The target was the molybdopterin synthase sulfur carrier subunit from Chloroflexota.

Target sequence: MTTVHVRLYAGLQDMIGARDIDMDLPAGATVARLREQLGQQYPVVQAFLPVLVCAVDEEYVPNEHVLREGDRVALIPPVSGGR

Starting nanobody (both chains numbered sequentially): QVQLVESGGGLVQAGGSLRLACIASGRTSSILVMAWFRQAPGKEREFVAAIKWSDGSAYYGESVKGRFTISRDNAKNTVYLQMNRLKPEDTAVYFCAALAYSDSYYDLDNLDVFWGQGTQVTVSS

Predicted structure:
């Protein structure tokens, strides 16, 4: 079991009623699994997940990336992915 | 800001078809996704279909896959929902939504979801 900290932004935060949420995932879970579980838990957000990319600890990662305990995950549009 | 106006709802018999349209106006150049949701009385709002504005990729909720098709007309800033083989369980208010920036700087603090007023779809048995 791996717990990660997920952040959404602005209007997407309003849809889940929180800035950040904790997600419990199976050990060895990838970003792809995180997206699936997030969409199941928050069906209203599911529409927008396909346009969001995942950043872990401020670094862009692909859907195949394996998540680790305590990872800080942000879901952001790719247009402003740089800092 | 983005304004969304739905049309095309109505009463239809089970097995029938309807086509919904949603026209976007205002700051439409920053739209990332347009989507359809629905809400039946006493139920939570449900994802129906979405289309990525950049490439037209379409995504569907499980309850509507194979029966509904989302499409777009970029020139008219319009998204459509073709609903076929309608069932009484499809009865709901259908809402258009857009994920877009509210400013020209594409700041994450200004990433918002905009909603239409909804259009009623009633499927009789």

All structures and binding outcomes here were computed, and none has been checked by experiment.

## Design 1

D109S, L111V and V113I, all in CDR3, gave a much poorer predicted binder than the starting nanobody, which remained the baseline. In the baseline, binder Leu111 made a backbone hydrogen bond with target Gly11 and packed on Pro77. Binder Val113 lay against target Met15 and Phe48, while Asp109 only grazed the target. The variant could not be placed reliably, so its contacts offered no explanation.

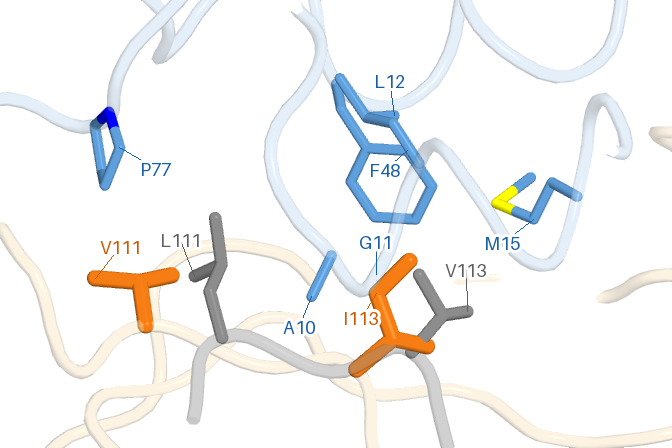
Close-up of V113I and L111V near target Gly11, Met15, Phe48 and Pro77, with old side chains gray, new ones orange and target residues blue. The close-ups each come from a single predicted structure, whose polar contacts are dashed; only those that persist from model to model count as bonds in the text.

## Design 2

With V33A, L108P and N110D, the nanobody was about as good a predicted binder as before, and the baseline was kept. In CDR1, the smaller Ala33 held on to target Phe48 but lost Val51. In CDR3, Pro108 kept target Tyr9 and Pro77 but lost Ile76, and Asp110 gave up a faint contact with Ala10. Binder Leu99 also left target Leu12, while Ala35 gained Phe48. These modest changes in nonpolar packing were apparently tolerable together.

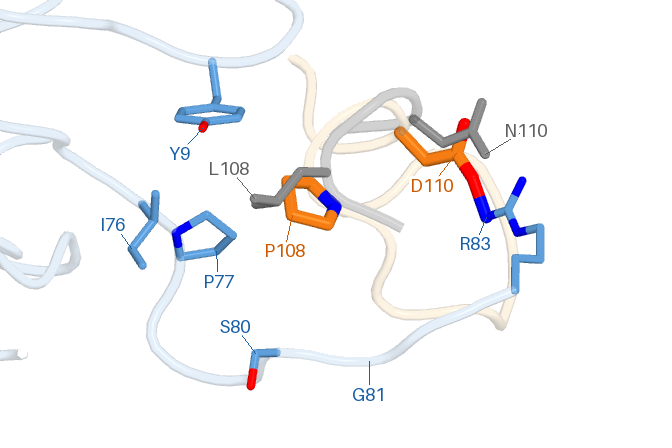
L108P and N110D beside target Tyr9, Ile76 and Pro77.

## Design 3

K52S in CDR2, together with Y101F and D112G in CDR3, produced a far poorer predicted binder. Binder Tyr101 had packed on target Pro77, whereas Lys52 had only brushed Pro50 and Val51, and Asp112 had skimmed Ala10 and Gly11. No dependable pose emerged. Glycine may have loosened CDR3, but the sparse original contacts did not account for the loss.

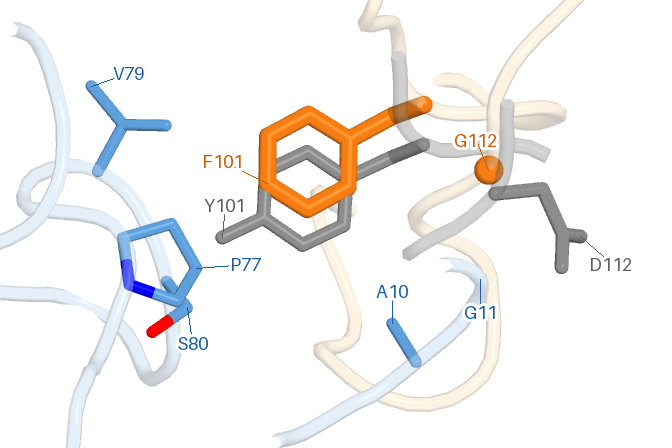
Y101F and D112G with target Ala10, Gly11, Pro77, Val79 and Ser80.

## Design 4

The combination of V33I, L99D and N110L was a much poorer predicted binder. Binder Val33 had rested on target Phe48 and Val51, and CDR3 residue Leu99 on Leu12 and Phe48. Asn110 had been marginal. The variant had no convincing placement. Aspartate at 99 was a plausible cause, since burying a charge against leucine and phenylalanine strips away its water without offering a partner.

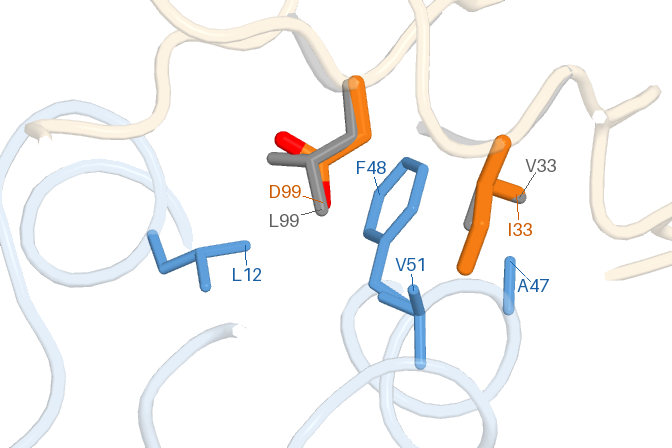
L99D and V33I laid onto the baseline pose, near target Leu12, Phe48 and Val51.

## Design 5

Y59W, Y101W and L111Q made a better predicted binder, which became the new baseline. In CDR2, Tyr59 had packed only on target Pro50. Trp59 kept that contact, added Ala47 and hydrogen-bonded to the backbone of Gln46 and Ala47. In CDR3, position 101 moved from target Pro77 to Pro78, Val79 and Ser80. Gln111 lost the leucine's contacts with Gly11 and Pro77 and only grazed Ala10.

The pose shifted as well. Binder Leu32 gained target Val51 and Pro78, and Ser102 reached Pro77, while Leu99 left Leu12 and Leu108 left Ile76 and Pro77. Tryptophan offers a broad nonpolar face and a hydrogen-bond donor, which may have suited these sites, though no mutation was tested alone.

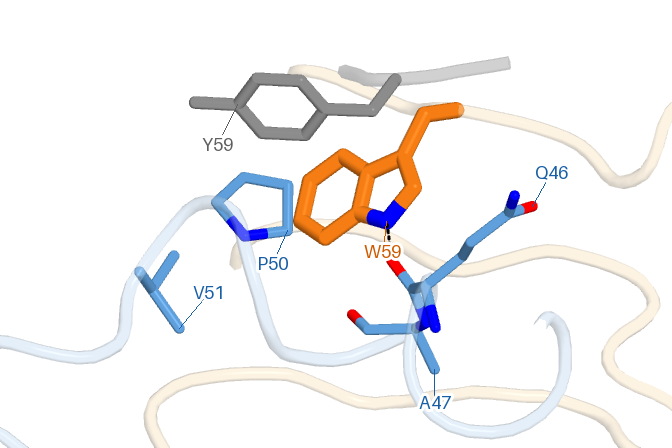
Y59W beside target Gln46, Ala47, Pro50 and Val51.

## Design 6

A50V, S104Y and Y105K yielded a far poorer predicted binder than design 5. In CDR3, Tyr105 had packed on target Tyr60 and hydrogen-bonded to its backbone. Lys105 made no lasting contact, nor did Tyr104, which replaced a serine just within reach of Val79. In CDR2, Val50 still touched target Ala47, but the pose moved, and binder Trp59 lost its bond to Gln46 and Phe37 its packing on Val44. Losing the ring at 105 and crowding position 50 could both have contributed.

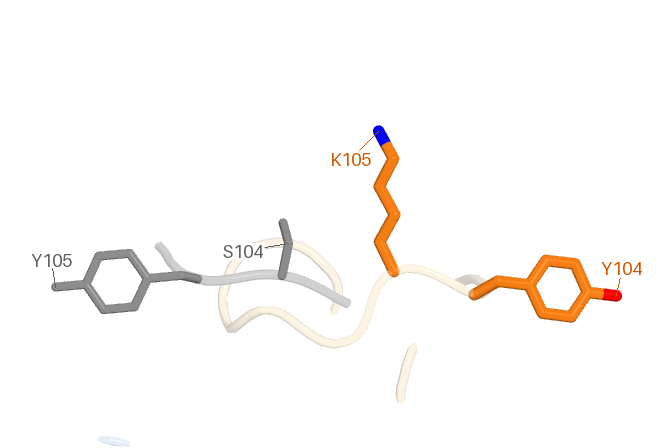
Y105K and S104Y, with the baseline binder laid onto the new pose and no target residue near enough to draw.

## Design 7

A much poorer predicted binder resulted from V33A, W59Y and Y106N. Returning to Tyr59 removed the hydrogen bonds to target Gln46 and Ala47, leaving only packing on Pro50. CDR3 residue Tyr106 had covered target Ala55, Glu58 and Ile76 and made a backbone hydrogen bond to Tyr60, whereas Asn106 had no stable contact. Binder Ser102 also came away from target Pro77, Val79 and Ser80. Ala33 kept the valine's partners and had been tolerated in design 2, so the other mutations were likelier causes.

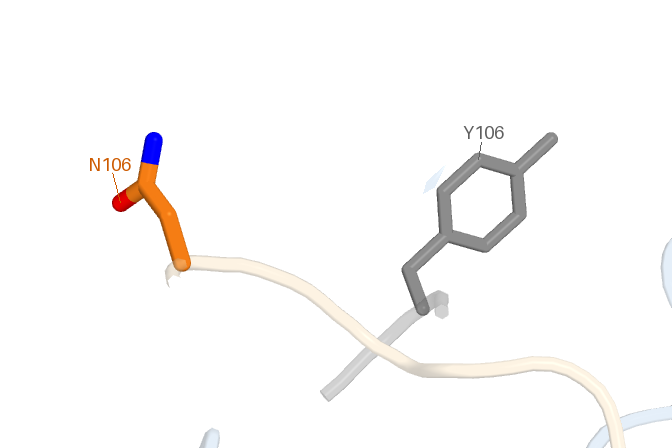
Y106N, with the baseline binder laid onto the new pose and no target residue in drawing range.

## Design 8

L32F, K52R and Y106I also gave a much poorer predicted binder. In CDR1, Phe32 added target Pro77 to the leucine's contacts with Val51 and Pro78. Arg52 only brushed Val51, where the lysine had packed. Ile106 lost all of the tyrosine's contacts, suggesting that a branched nonpolar group could not stand in for a flat ring. Gains elsewhere, including a backbone bond from binder Leu108 to target Ala10, came with the loss of Asp112's bond to Gly11.

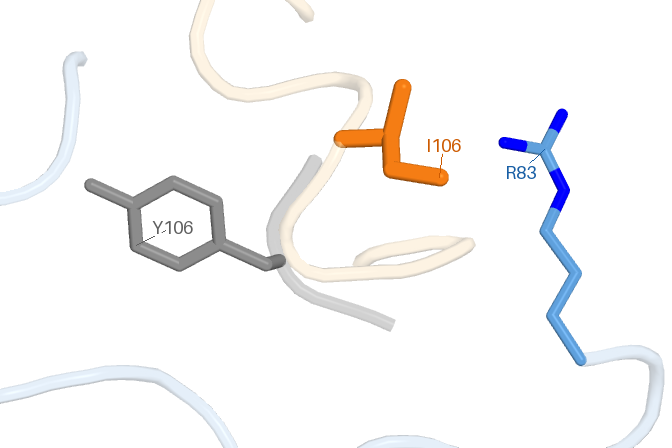
Y106I near target Arg83, with the baseline binder laid onto the new pose.

## Design 9

Carrying A35V, D112H and V113W, this design was a far poorer predicted binder. Binder Asp112 had packed on target Tyr9 and Pro77 and hydrogen-bonded to the Gly11 backbone. Val113 had sat against Gly11 and Phe48, with CDR1 residue Ala35 at the fringe of Ala47 and Phe48. No trustworthy pose was found. Every replacement was larger, so crowding was a reasonable guess.

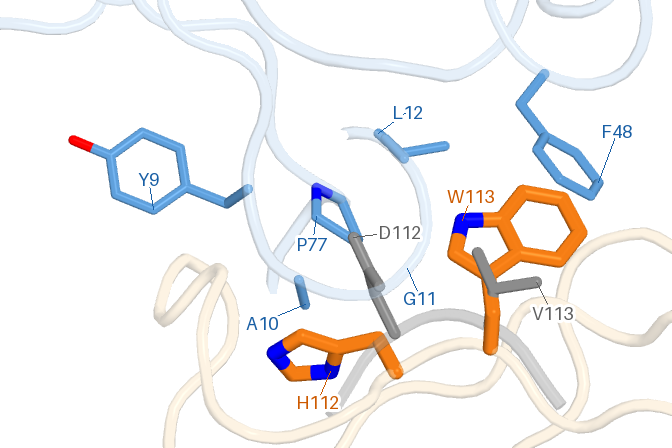
V113W and D112H laid onto the baseline pose, near target Tyr9, Gly11, Phe48 and Pro77.

## Design 10

A50I, K52Y and L108Y led to a much poorer predicted binder. In CDR2, Ala50 had packed on target Ala47 and Lys52 on Val51, while CDR3 residue Leu108 had scarcely reached Tyr9. The variant's position on the target was unresolved. As in design 6, a branched side chain at 50 accompanied the decline, hinting at limited room opposite Ala47.

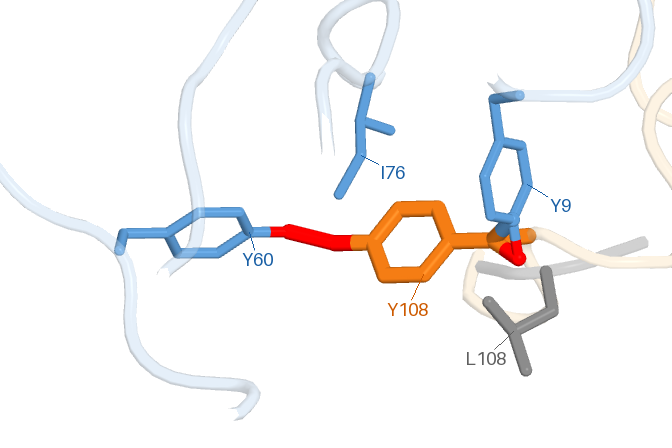
L108Y with target Tyr9, Tyr60 and Ile76.

## Design 11

The nanobody with A35E, Y105P and L108A was a far poorer predicted binder. It had no reliable pose, leaving only the old contacts to interpret. Glu35 would have put a charge near nonpolar target Ala47 and Phe48. Pro105 removed the tyrosine that had engaged target Tyr60 and may have constrained CDR3. Ala108 replaced a leucine with little contact to lose.

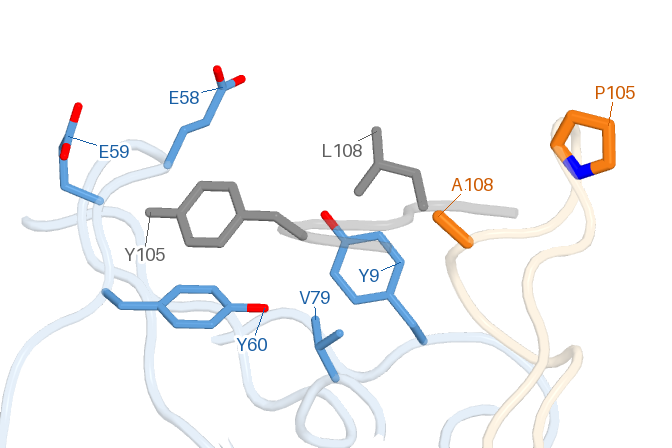
Y105P and L108A laid onto the baseline pose, near target Tyr9, Tyr60 and Val79.

## Design 12

Together, L32W, L99F and Y106F made a much poorer predicted binder. Binder Leu32 had fitted against target Val51 and Pro78, Leu99 against Phe48, and Tyr106 against Ala55, Glu58 and Ile76. The variant could not be positioned with confidence. Replacing both leucines with rings may have overfilled their sites, whereas the change at 106 removed only a hydroxyl.

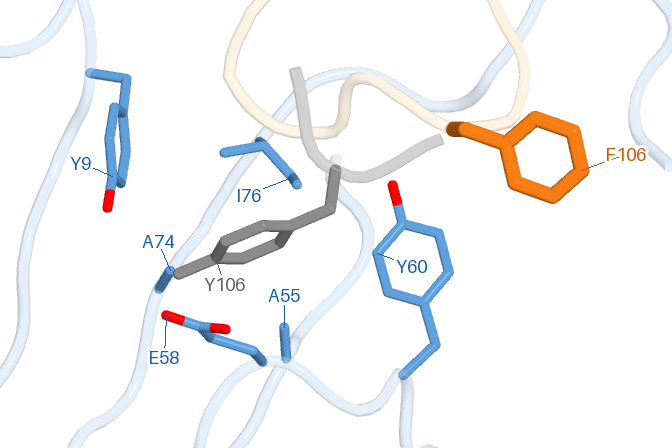
Y106F laid onto the baseline pose, near target Ala55, Glu58, Tyr60 and Ile76.

## Design 13

S104A, Y106F and L108W, all in CDR3, gave a better predicted binder than design 5 and were carried forward as the baseline. Where Leu108 had hardly touched target Tyr9, Trp108 spread across Arg7, Leu8, Tyr9 and Ala74. Phe106 kept the packing on target Ala55, Glu58 and Ile76, with its backbone hydrogen bond now going to Tyr9 instead of Tyr60. Ala104 stayed peripheral.

Elsewhere, binder Leu99 gained target Pro77, Tyr105 gained Val79, and Ser102 traded packing on Pro77 for a bond to its backbone. The indole's wider coverage was an appealing explanation, but was not isolated. Y106F was evidently acceptable in this setting, which shifted suspicion in design 12 toward the other mutations.

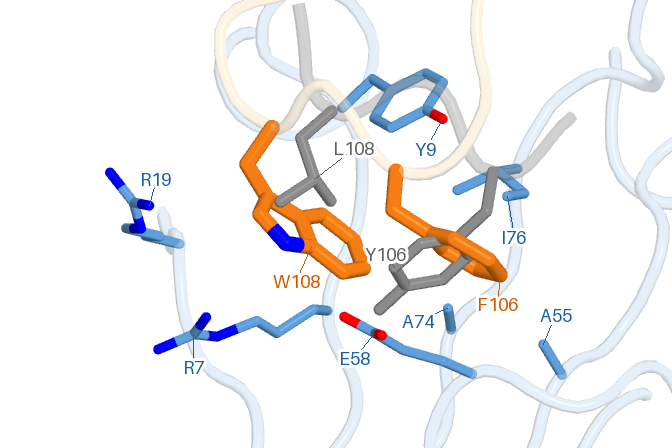
Y106F and L108W with target Arg7, Tyr9, Ala55, Glu58, Ala74 and Ile76.

## Design 14

A100V, S102M and F106M, again in CDR3, produced a poorer predicted binder than design 13. Met106 kept only target Ile76 from the phenylalanine's contacts. Met102 preserved the backbone bonds with target Pro78 and Ser80 and added packing on Tyr9 and Pro77, but lost the serine's bond to Pro77. Val100, like the alanine, only skimmed Pro77. Binder Asn110 also lost its backbone bond with target Ala10, and Tyr105 left Val79. The extra nonpolar contact at 102 seemingly did not repay these losses.

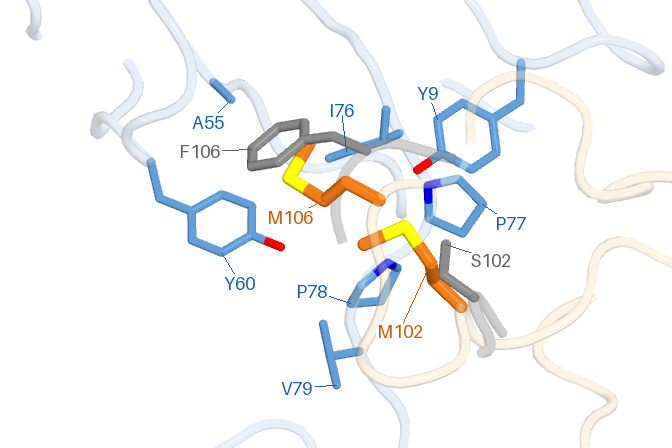
S102M and F106M with target Tyr9, Ala55, Ile76, Pro77, Pro78 and Val79.

## Design 15

With V33F, W59L and F106Y, the result was a far poorer predicted binder. No credible pose was obtained. Leu59 lacked the ring and side-chain donor of the tryptophan that had engaged target Gln46, Ala47 and Pro50. Phe33 may have been too large for the valine's place against target Phe48 and Val51. Tyr106 seemed a less likely cause, having packed well in design 5.

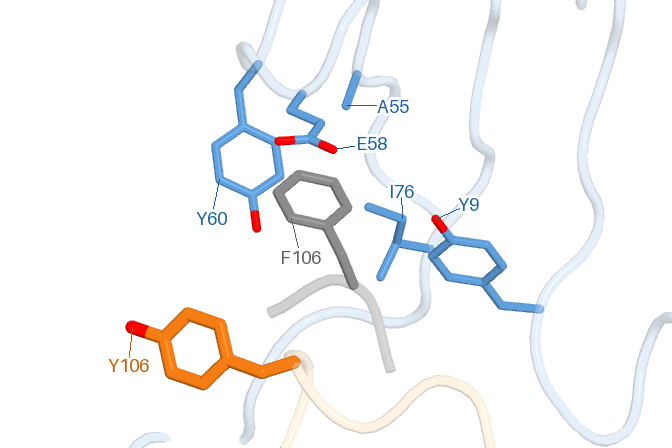
F106Y beside target Tyr9, Ala55, Glu58, Tyr60 and Ile76.

## Design 16

F106D, W108E and Q111I made the nanobody a much poorer predicted binder. Neither Asp106 nor Glu108 held a steady contact, and the pose shifted. Both acids replaced broad rings, and Asp106 may also have been repelled by target Glu58. Ile111 hydrogen-bonded to target Gly11 through its backbone and added packing on Pro77, but binder Leu32, Ala35 and Leu99 lost target Val51, Phe48 and Pro77, respectively.

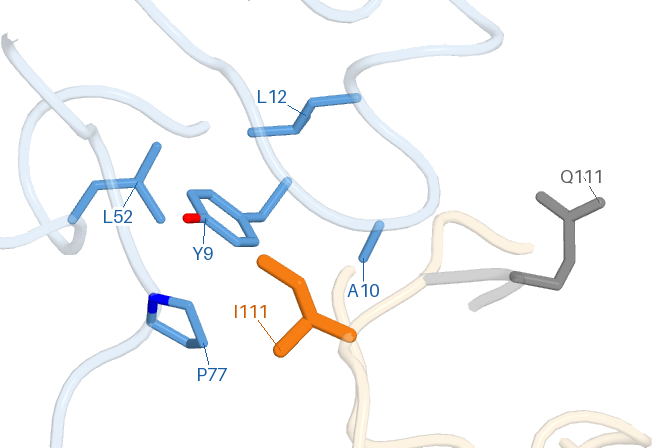
Q111I near target Tyr9, Ala10, Leu12 and Pro77, with the baseline binder laid onto the new pose.

## Design 17

A far poorer predicted binder came from F106H, W108I and Q111M. In a shifted pose, His106 left the phenylalanine's site to pack on and hydrogen-bond with target Ser80. Ile108 touched Ile76 and Pro77 instead of the patch around target Tyr9, and Met111 exchanged the glutamine's bond to Gly11 for packing on Pro77. Binder Trp101 gained a bond to target Ser80, while Ser102 lost its bond to Pro77. The new contacts apparently could not replace those of the large rings.

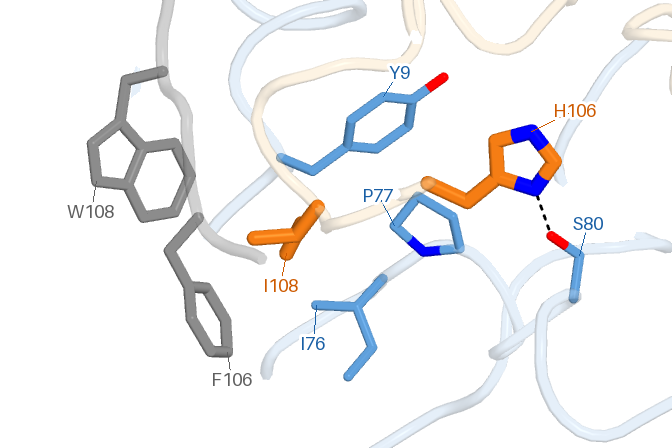
W108I and F106H near target Tyr9, Ile76, Pro77 and Ser80, with the baseline binder laid onto the new pose.

## Design 18

W101V, D112L and V113Y gave a much poorer predicted binder. The complex could not be modeled reliably. Val101 offered far less surface than the tryptophan lying along target Pro78, Val79 and Ser80. Leu112 lacked the carboxylate of an aspartate that had bonded to the backbone of target Gly11 and Leu12. Tyr113, like the tryptophan in design 9, may have crowded the valine's site beside target Met15 and Phe48.

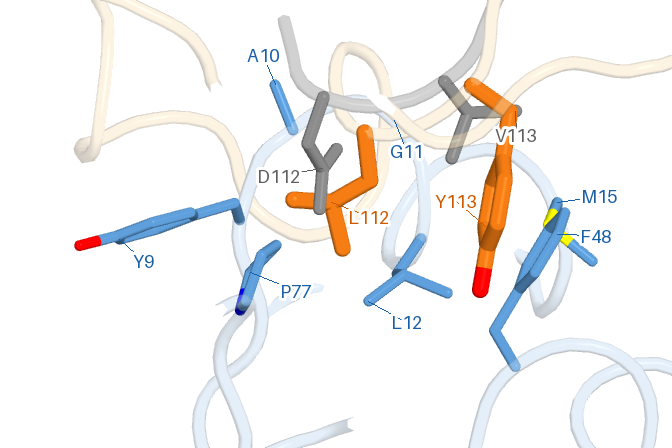
V113Y and D112L laid onto the baseline pose, near target Gly11, Leu12, Met15, Phe48 and Pro77.

## Final design

Design 13 was the best overall, carrying Y59W, Y101W, S104A, Y106F, L108W and L111Q. It was a much better predicted binder than the starting nanobody, although confidence in its modeled interface was only moderate.

Final sequence: QVQLVESGGGLVQAGGSLRLACIASGRTSSILVMAWFRQAPGKEREFVAAIKWSDGSAWYGESVKGRFTISRDNAKNTVYLQMNRLKPEDTAVYFCAALAWSDAYFDWDNQDVFWGQGTQVTVSS

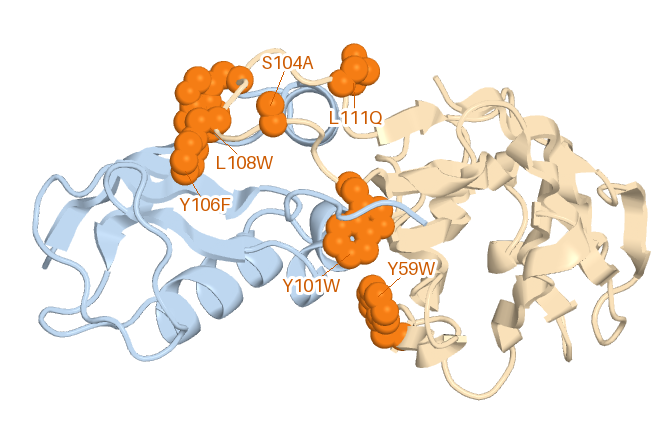
The whole final complex, with the target pale blue, the binder pale orange and side chains that differ from the start as orange spheres.

## What the predictions favored

The predictions favored large aromatic side chains spread across the target. Binder Trp59 packed and hydrogen-bonded in the Gln46 to Pro50 region, and Trp101 lay along Pro78 to Ser80. Tyr105 met target Tyr60, phenylalanine or tyrosine at 106 covered Ala55, Glu58 and Ile76, and Trp108 covered Arg7 to Tyr9 and Ala74.

Around target Met15, Ala47, Phe48 and Val51, they favored compact nonpolar residues at binder positions 32, 33, 35, 50, 99 and 113, backed by framework Phe37, Phe47 and Trp115. Hydrogen bonds to the target backbone completed the interface, from binder Ser102 to Pro77, Pro78 and Ser80, and from Asn110, Gln111 and Asp112 to the Ala10 to Leu12 stretch.

The changes to avoid were added bulk at the compact positions, charge near target Phe48, replacement of Asp112, and smaller or charged substitutes for the large rings. Because mutations were always made in groups, these preferences remained inferences about individual positions.